Q: The site on this DUF192 domain-containing protein from Methanohalophilus mixes aromatic and aliphatic side chains with charged ones and exposed backbone. How can a 94-residue minibinder cover the oily parts while satisfying the polar groups?

Target: MLLISNGNAVASKVEVASSFLAKSRGLMFRRSIPEDYAMLFTFKKPEKVSLHMVFVPFPIDVLLLDTGMRILETRYLKAWIGLLNSKTKVSYVVEMPAGSIARHKLKIGQQLSLVD

Starting binder: QLLVLVVEKAKLEEDDGGKKLKFEIKLRAAPGFKDEKVLKEIFDEAEEYIKERADIKEVKQSPFVIEIKAEVDKKNPYYKEVKAEVKALPLLVQ

Predicted starting complex, target first:
Amino acid sequence: MLLISNGNAVASKVEVASSFLAKSRGLMFRRSIPEDYAMLFTFKKPEKVSLHMVFVPFPIDVLLLDTGMRILETRYLKAWIGLLNSKTKVSYVVEMPAGSIARHKLKIGQQLSLVD
Amino acid sequence: QLLVLVVEKAKLEEDDGGKKLKFEIKLRAAPGFKDEKVLKEIFDEAEEYIKERADIKEVKQSPFVIEIKAEVDKKNPYYKEVKAEVKALPLLVQ
């Protein structure tokens, strides 16, 4: 499963977190994540989200997406202490290794897609 | 990750004799969060994470709170990692 932006793979190892437990655990208690990794949080309806980094010992890049998987916000969250409150309701959250936004030149307004 | 918990207390103490790092962490359900089953899963995982890296001396757990006191010996291979991680925890207490 690939996460794609503008015809280019942003991540080639995608975990989908759809249950509330999976989204609450997220990346907690992991020592690291691969460079080509993304966790995709799915929500049944758009909602405001708040994220934390307790027990996440590495920094991450975050995308907040609308229902069409279009980027609404981009963020960097520092290991352990990062916090995020979304400005608007979102339908997806993408968590990736720190540096992924810069490496893939991800910007607000770009659309992502999942492909098999 | 979704904000389902907050750090209520975090303390770090280094033994001046240079042999042990002692720490305390207290986690509480975020305001308004009521799902005890999810909290138990997260609290159990937090305890296992710490147990793997440190010598737990005390655990107090209720449906919405877990408090852990632990030590890590300087000879423990996780000593440097735990020291760095626990130094960040007091910054979360607000």

A: Each design tests replacements in the parent sequence, the best binder so far. Structures and binding changes alike come from computer prediction, with nothing measured in the lab.

Q: The first design is E45→D/Y78→R. Binder E45 packs against target R25 and F29, forming a salt bridge with R25, while binder Y78 grazes target R31. Would this impair recognition?

A: No, predicted recognition holds about steady, and the parent stays. D45 keeps the salt bridge and the F29 contact, suggesting a shorter acid serves similarly. R78 makes no lasting contact.

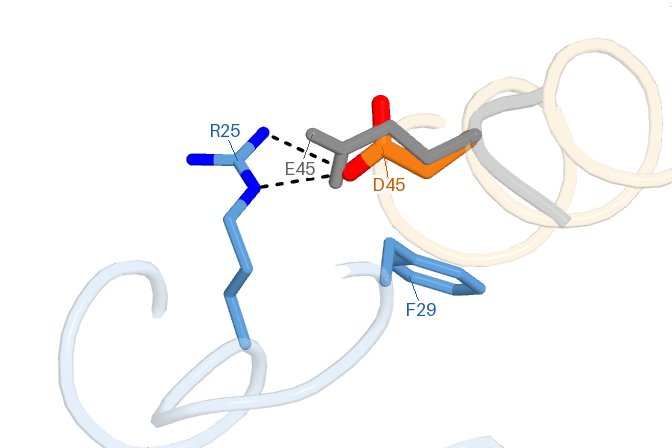
E45→D beside target R25 and F29, with the old side chain gray, the new one orange and target residues blue. Each close-up shows one of several predicted models, with close polar atoms joined by dashes; the discussion ignores those that don't recur across predictions.

Q: How does E45→G, removing that acid altogether, affect affinity?

A: Predicted affinity increases, and this becomes the parent sequence. G45 only brushes target F29, while binder Q1 now hydrogen-bonds to target E95 through its side chain instead of its backbone. The salt bridge seems dispensable, and less bulk may let the helix settle better.

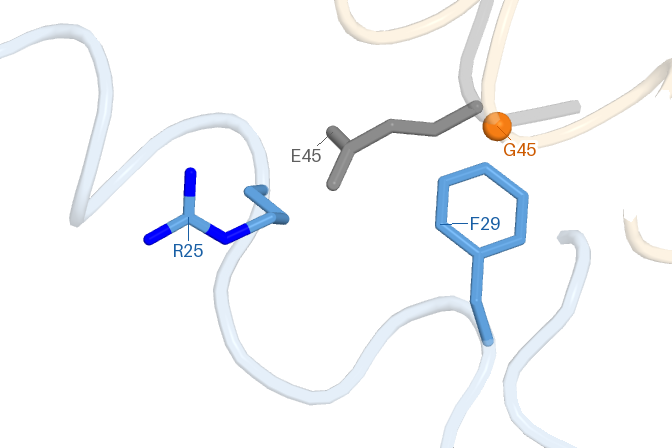
E45→G with target R25 and F29.

Q: Any penalty from Q1→L/G45→L/A46→I/L92→M? Binder Q1 nestles against target R25 through M28, hydrogen-bonding to L27, H52 and E95. On the target, G45 skims F29, A46 meets F29 and F55, and L92 meets I81.

A: Yes, a large predicted penalty. L1 loses the hydrogen bond to target L27, and M92 leaves I81. L45 and I46 both press on F29. Lost polar pairing and crowding are plausible causes, though the replacements cannot be separated.

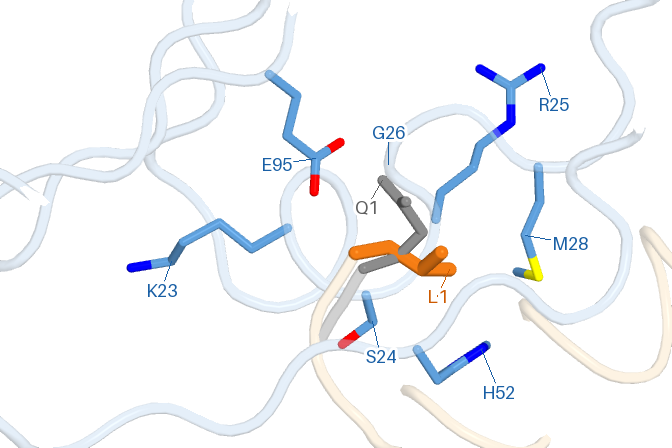
Q1→L among target K23, S24, R25, G26, M28, H52 and E95.

Q: Binder L2 touches target F20, K23 and F43; F33 touches F20; E41 touches L21; and Y49 touches F29, F55 and W80. True or false: L2→M/F33→W/E41→D/Y49→F impairs recognition.

A: True, as modelled. W33 keeps its contact, D41 adds a salt bridge to target R25, and F49 adds P57. However, M2 trades F20 for F41 and V49, and binder V4 also leaves F20. Poorer coverage of that ring may outweigh the additions.

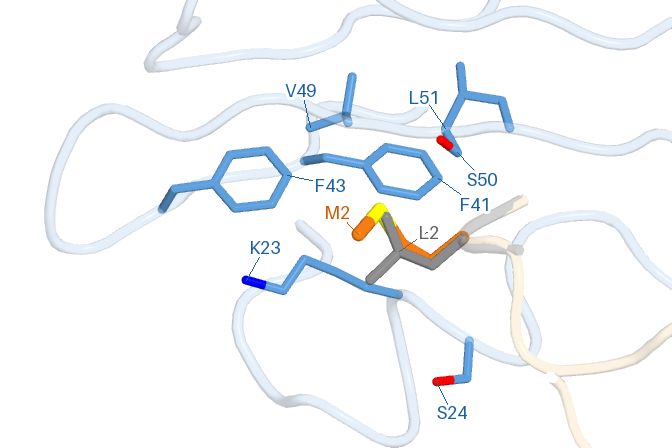
L2→M with target K23, S24, F41, F43, V49, S50 and L51.

Q: Binder V4 rests on target F20 and S24, and L92 on I81. What does V4→L/L92→G do to affinity?

A: Predicted affinity decreases. L4 retains only S24, and G92 has no side chain to reach I81. Two hydrophobic contacts disappear, and either loss could matter.

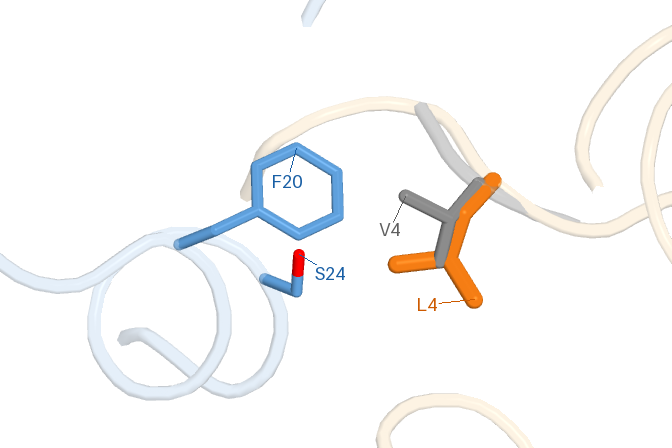
V4→L near target F20 and S24.

Q: Is there a cost to L3→V/Y49→F/I50→V/L92→E? Binder L3 pairs its backbone with target S50 and touches H52. Y49 lies on target F29, F55 and W80, I50 on F55, and L92 on I81.

A: Yes, binding is predicted to weaken. V3 keeps the backbone bond and F49 its aromatic partners, but V50 and E92 lose contact. Shortening one hydrophobic side chain and charging another probably uncovers oily surface.

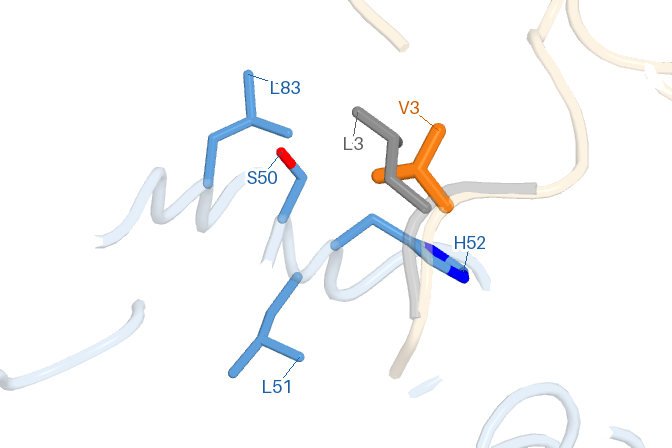
L3→V with target S50, L51, H52 and L83.

Q: Binder L5 packs against target H52 and V54, and binder R53 sits near the like-charged target R31. Would L5→P/R53→E impair recognition?

A: It is predicted to. E53 gains a salt bridge with R31, but P5 loses V54. Proline also lacks a backbone NH and suits strands poorly, which may cost more than the charge pair returns.

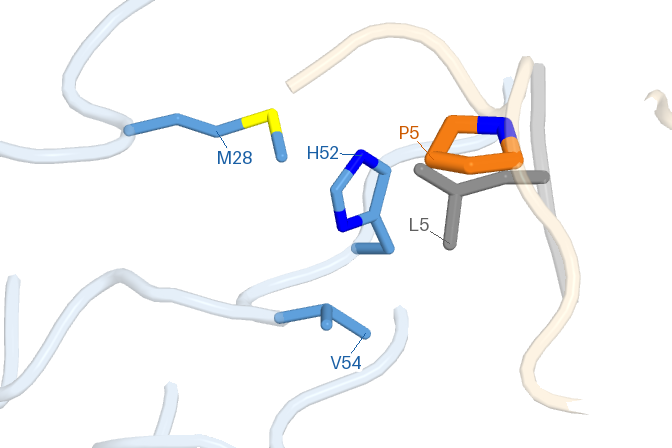
L5→P beside target M28, H52 and V54.

Q: Evaluate L2→N/L89→D. Binder L2 sits against target F20, K23 and F43, and L89 against W80.

A: Predicted affinity falls sharply. The model finds no reliable binding arrangement, so new contacts cannot be described. Polar groups presumably make poor substitutes for leucines facing aromatic rings.

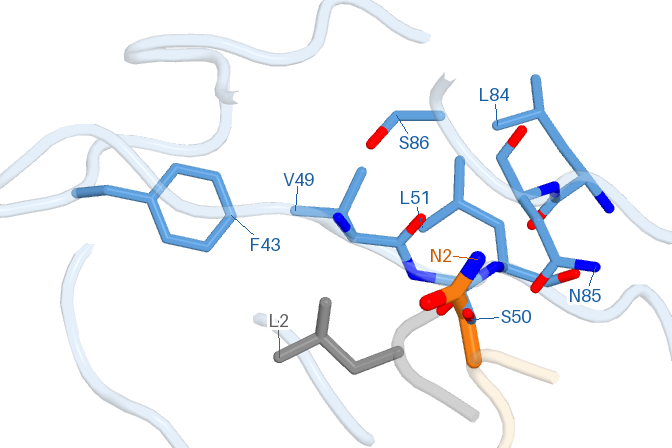
L2→N laid onto the parent's pose, with target F43, V49, S50, L51, L84, N85 and S86.

Q: Neither binder E24, in the second strand, nor P90, in the second helix, has steady target contact. Any penalty from E24→V/P90→K?

A: None; the prediction is a bonus, making this the parent sequence. Neither new residue engages the target, although binder A88 now meets target W80 and the backbone of Q1 bonds to E95. The effect may be indirect, since valine suits strands and lysine suits helices better than proline does.

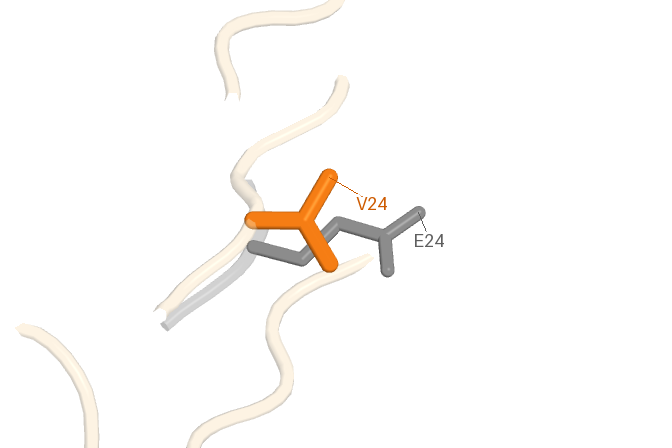
E24→V, with no target residue close enough to draw.

Q: Binder L2 contacts target F20, K23 and F43; A46 contacts F29 and F55; E85 contacts W80; and L92 contacts I81. Does L2→V/A46→F/E85→I/L92→I impair recognition?

A: Yes, severely, by prediction. The last three positions keep their partners, but V2 swaps target F43 for F41. Binder Q1 loses hydrogen bonds to target H52 and E95, and I50 leaves F55. A shorter residue at 2 and a bulky ring at 46 may both disturb the fit.

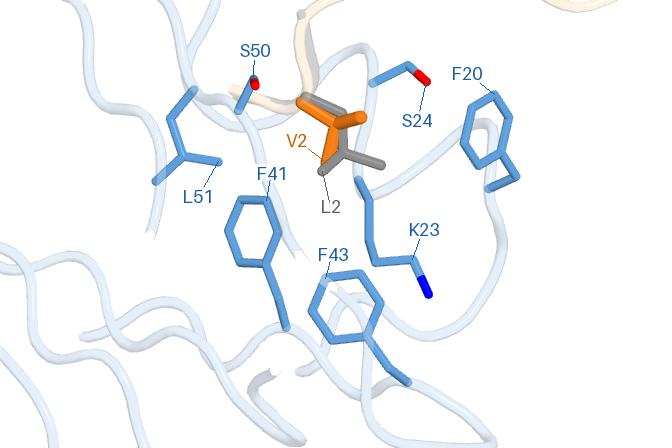
L2→V with target F20, K23, S24, F41, F43, S50 and L51.

Q: What happens to affinity with L2→E/G45→F? Binder L2 again starts against target F20, K23 and F43, with G45 just reaching F29.

A: Expected affinity drops steeply, and no dependable complex emerges. Burying an acid among aromatic rings could be responsible, as could forcing a ring into glycine's space.

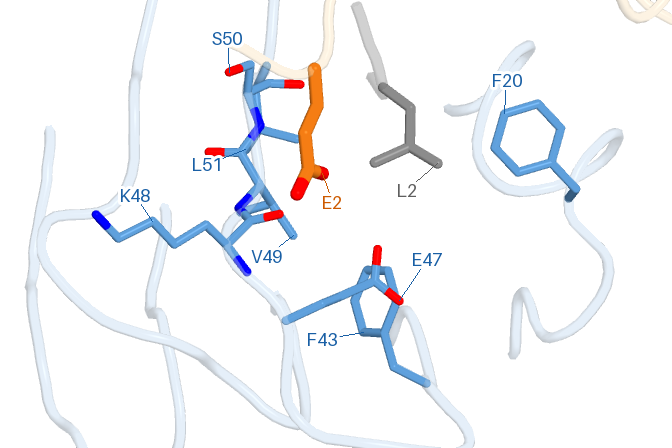
L2→E superimposed on the parent's pose, with target F20, F43, E47, K48, V49, S50 and L51.

Q: Does L5→F/L12→Y/A30→L/E41→D carry a penalty? Binder L5 touches target H52 and V54, and E41 touches L21, while L12 and A30 have no regular partners.

A: No, it brings a predicted gain and becomes the parent sequence. F5 keeps both contacts and adds target M28, D41 exchanges L21 for a salt bridge with R25, and Y12 and L30 stay clear. Fuller packing by F5 is a plausible reason, though it is never tested alone. D41 forms the same bridge in an earlier, losing design.

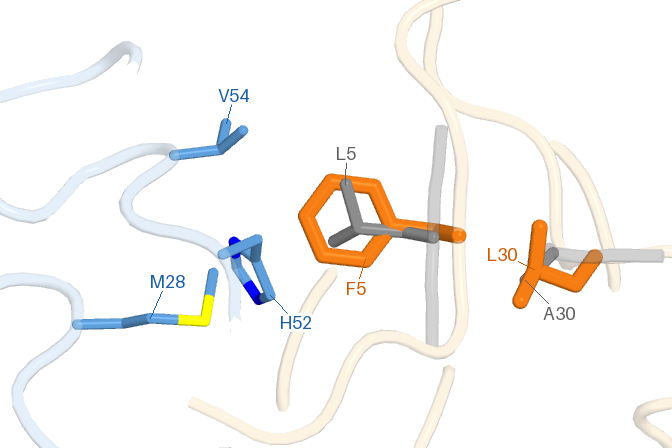
L5→F and A30→L, with target M28, H52 and V54.

Q: Binder L27 grazes target F55, and L89 leans on W80. True or false: L27→R/L89→E impairs recognition.

A: True in the prediction. R27 packs against F55, but E89 moves from W80 to V54. Binder V7, A46 and I50 also lose hydrophobic contacts, suggesting that the added charges unsettle this oily face.

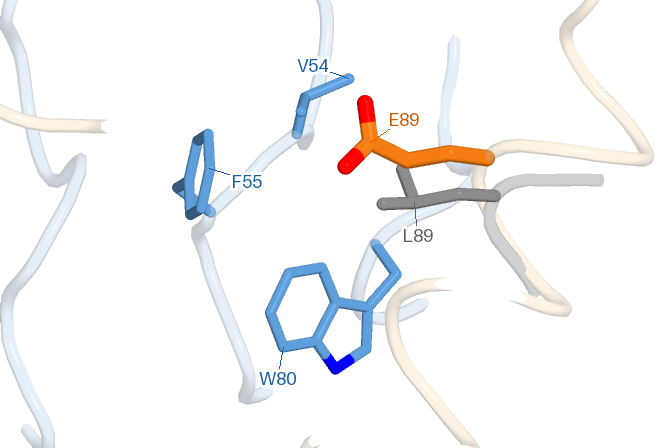
L89→E near target V54, F55 and W80.

Q: How does affinity respond to R53→Q alone, given binder R53's closeness to target R31?

A: There is no discernible predicted effect, so the parent stands. Q53 removes the like-charge pairing and makes no stable contact. That repulsion apparently costs little.

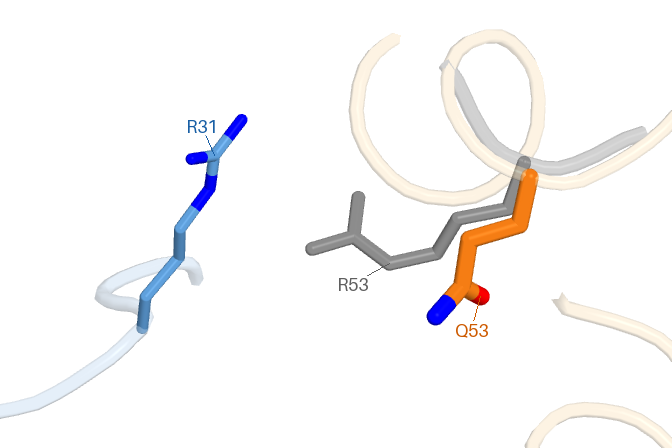
R53→Q beside target R31.

Q: Any penalty from A46→L, where the binder's alanine meets target F29 and F55?

A: Yes, a predicted one. L46 touches the same rings, and binder L89 reaches F55, but I50 loses it. Extra bulk probably displaces neighboring packing, consistent with the losing designs carrying isoleucine or phenylalanine here.

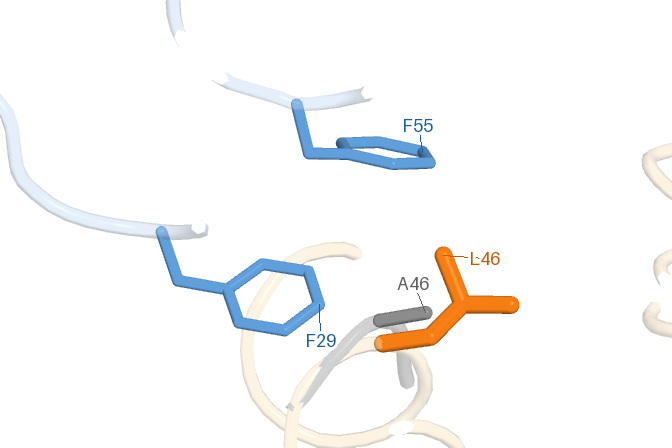
A46→L against target F29 and F55.

Q: Binder S62 has no persistent target contact, and E85 packs against target W80. Would S62→T/E85→M impair recognition?

A: No, modelled recognition is about level, and the parent is kept. T62 stays away and M85 still touches W80, suggesting this contact does not need a charge.

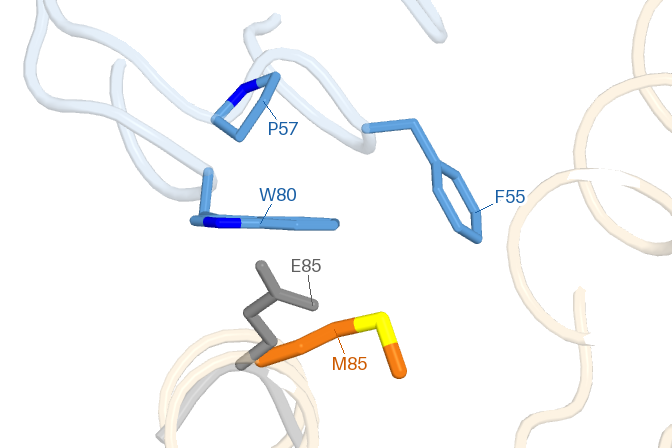
E85→M with target F55, P57 and W80.

Q: Which design is best overall?

A: The one carrying L5→F/L12→Y/E24→V/A30→L/E41→D/E45→G/P90→K. Its interface is confidently modelled, and its predicted binding is far better than the starting binder's.

Final binder: QLLVFVVEKAKYEEDDGGKKLKFVIKLRALPGFKDEKVLKDIFDGAEEYIKERADIKEVKQSPFVIEIKAEVDKKNPYYKEVKAEVKALKLLVQ

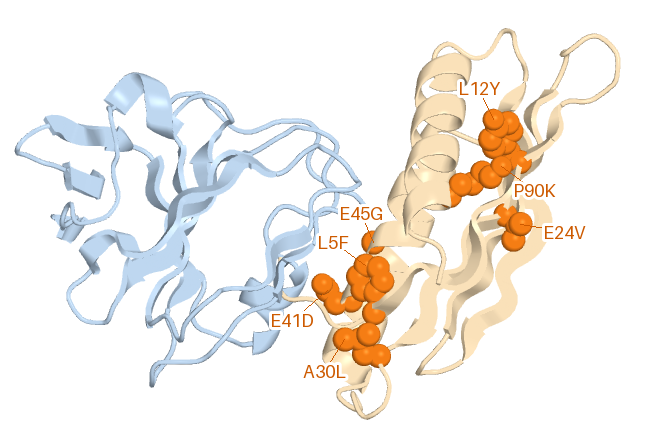
The whole final complex, with the target pale blue, the binder pale orange and side chains that differ from the start as orange spheres.

Q: What does this target want from a binder?

A: The predictions favor an N-terminal segment that hydrogen-bonds to the target's backbone through Q1, L2 and L3. Glutamine at 1 also reaches target E95, leucine at 2 spans F20 and F43, and phenylalanine at 5 covers M28, H52 and V54. Every design replacing L2 fares worse, though always with other changes present.

Along the binder's first helix, they favor small residues at 45 and 46, with Y49 and I50 covering the target's aromatic patch around F55. In the second helix, leucines at 89 and 92 suit target W80 and I81. Binder positions 53 and 85 seem tolerant, and residues away from the interface can matter too.

The predictions argue against bulk at 46, and less directly against bulk at 45, proline at 5, and polar replacements for the contacting leucines. An added salt bridge seems a poor trade for lost hydrophobic packing.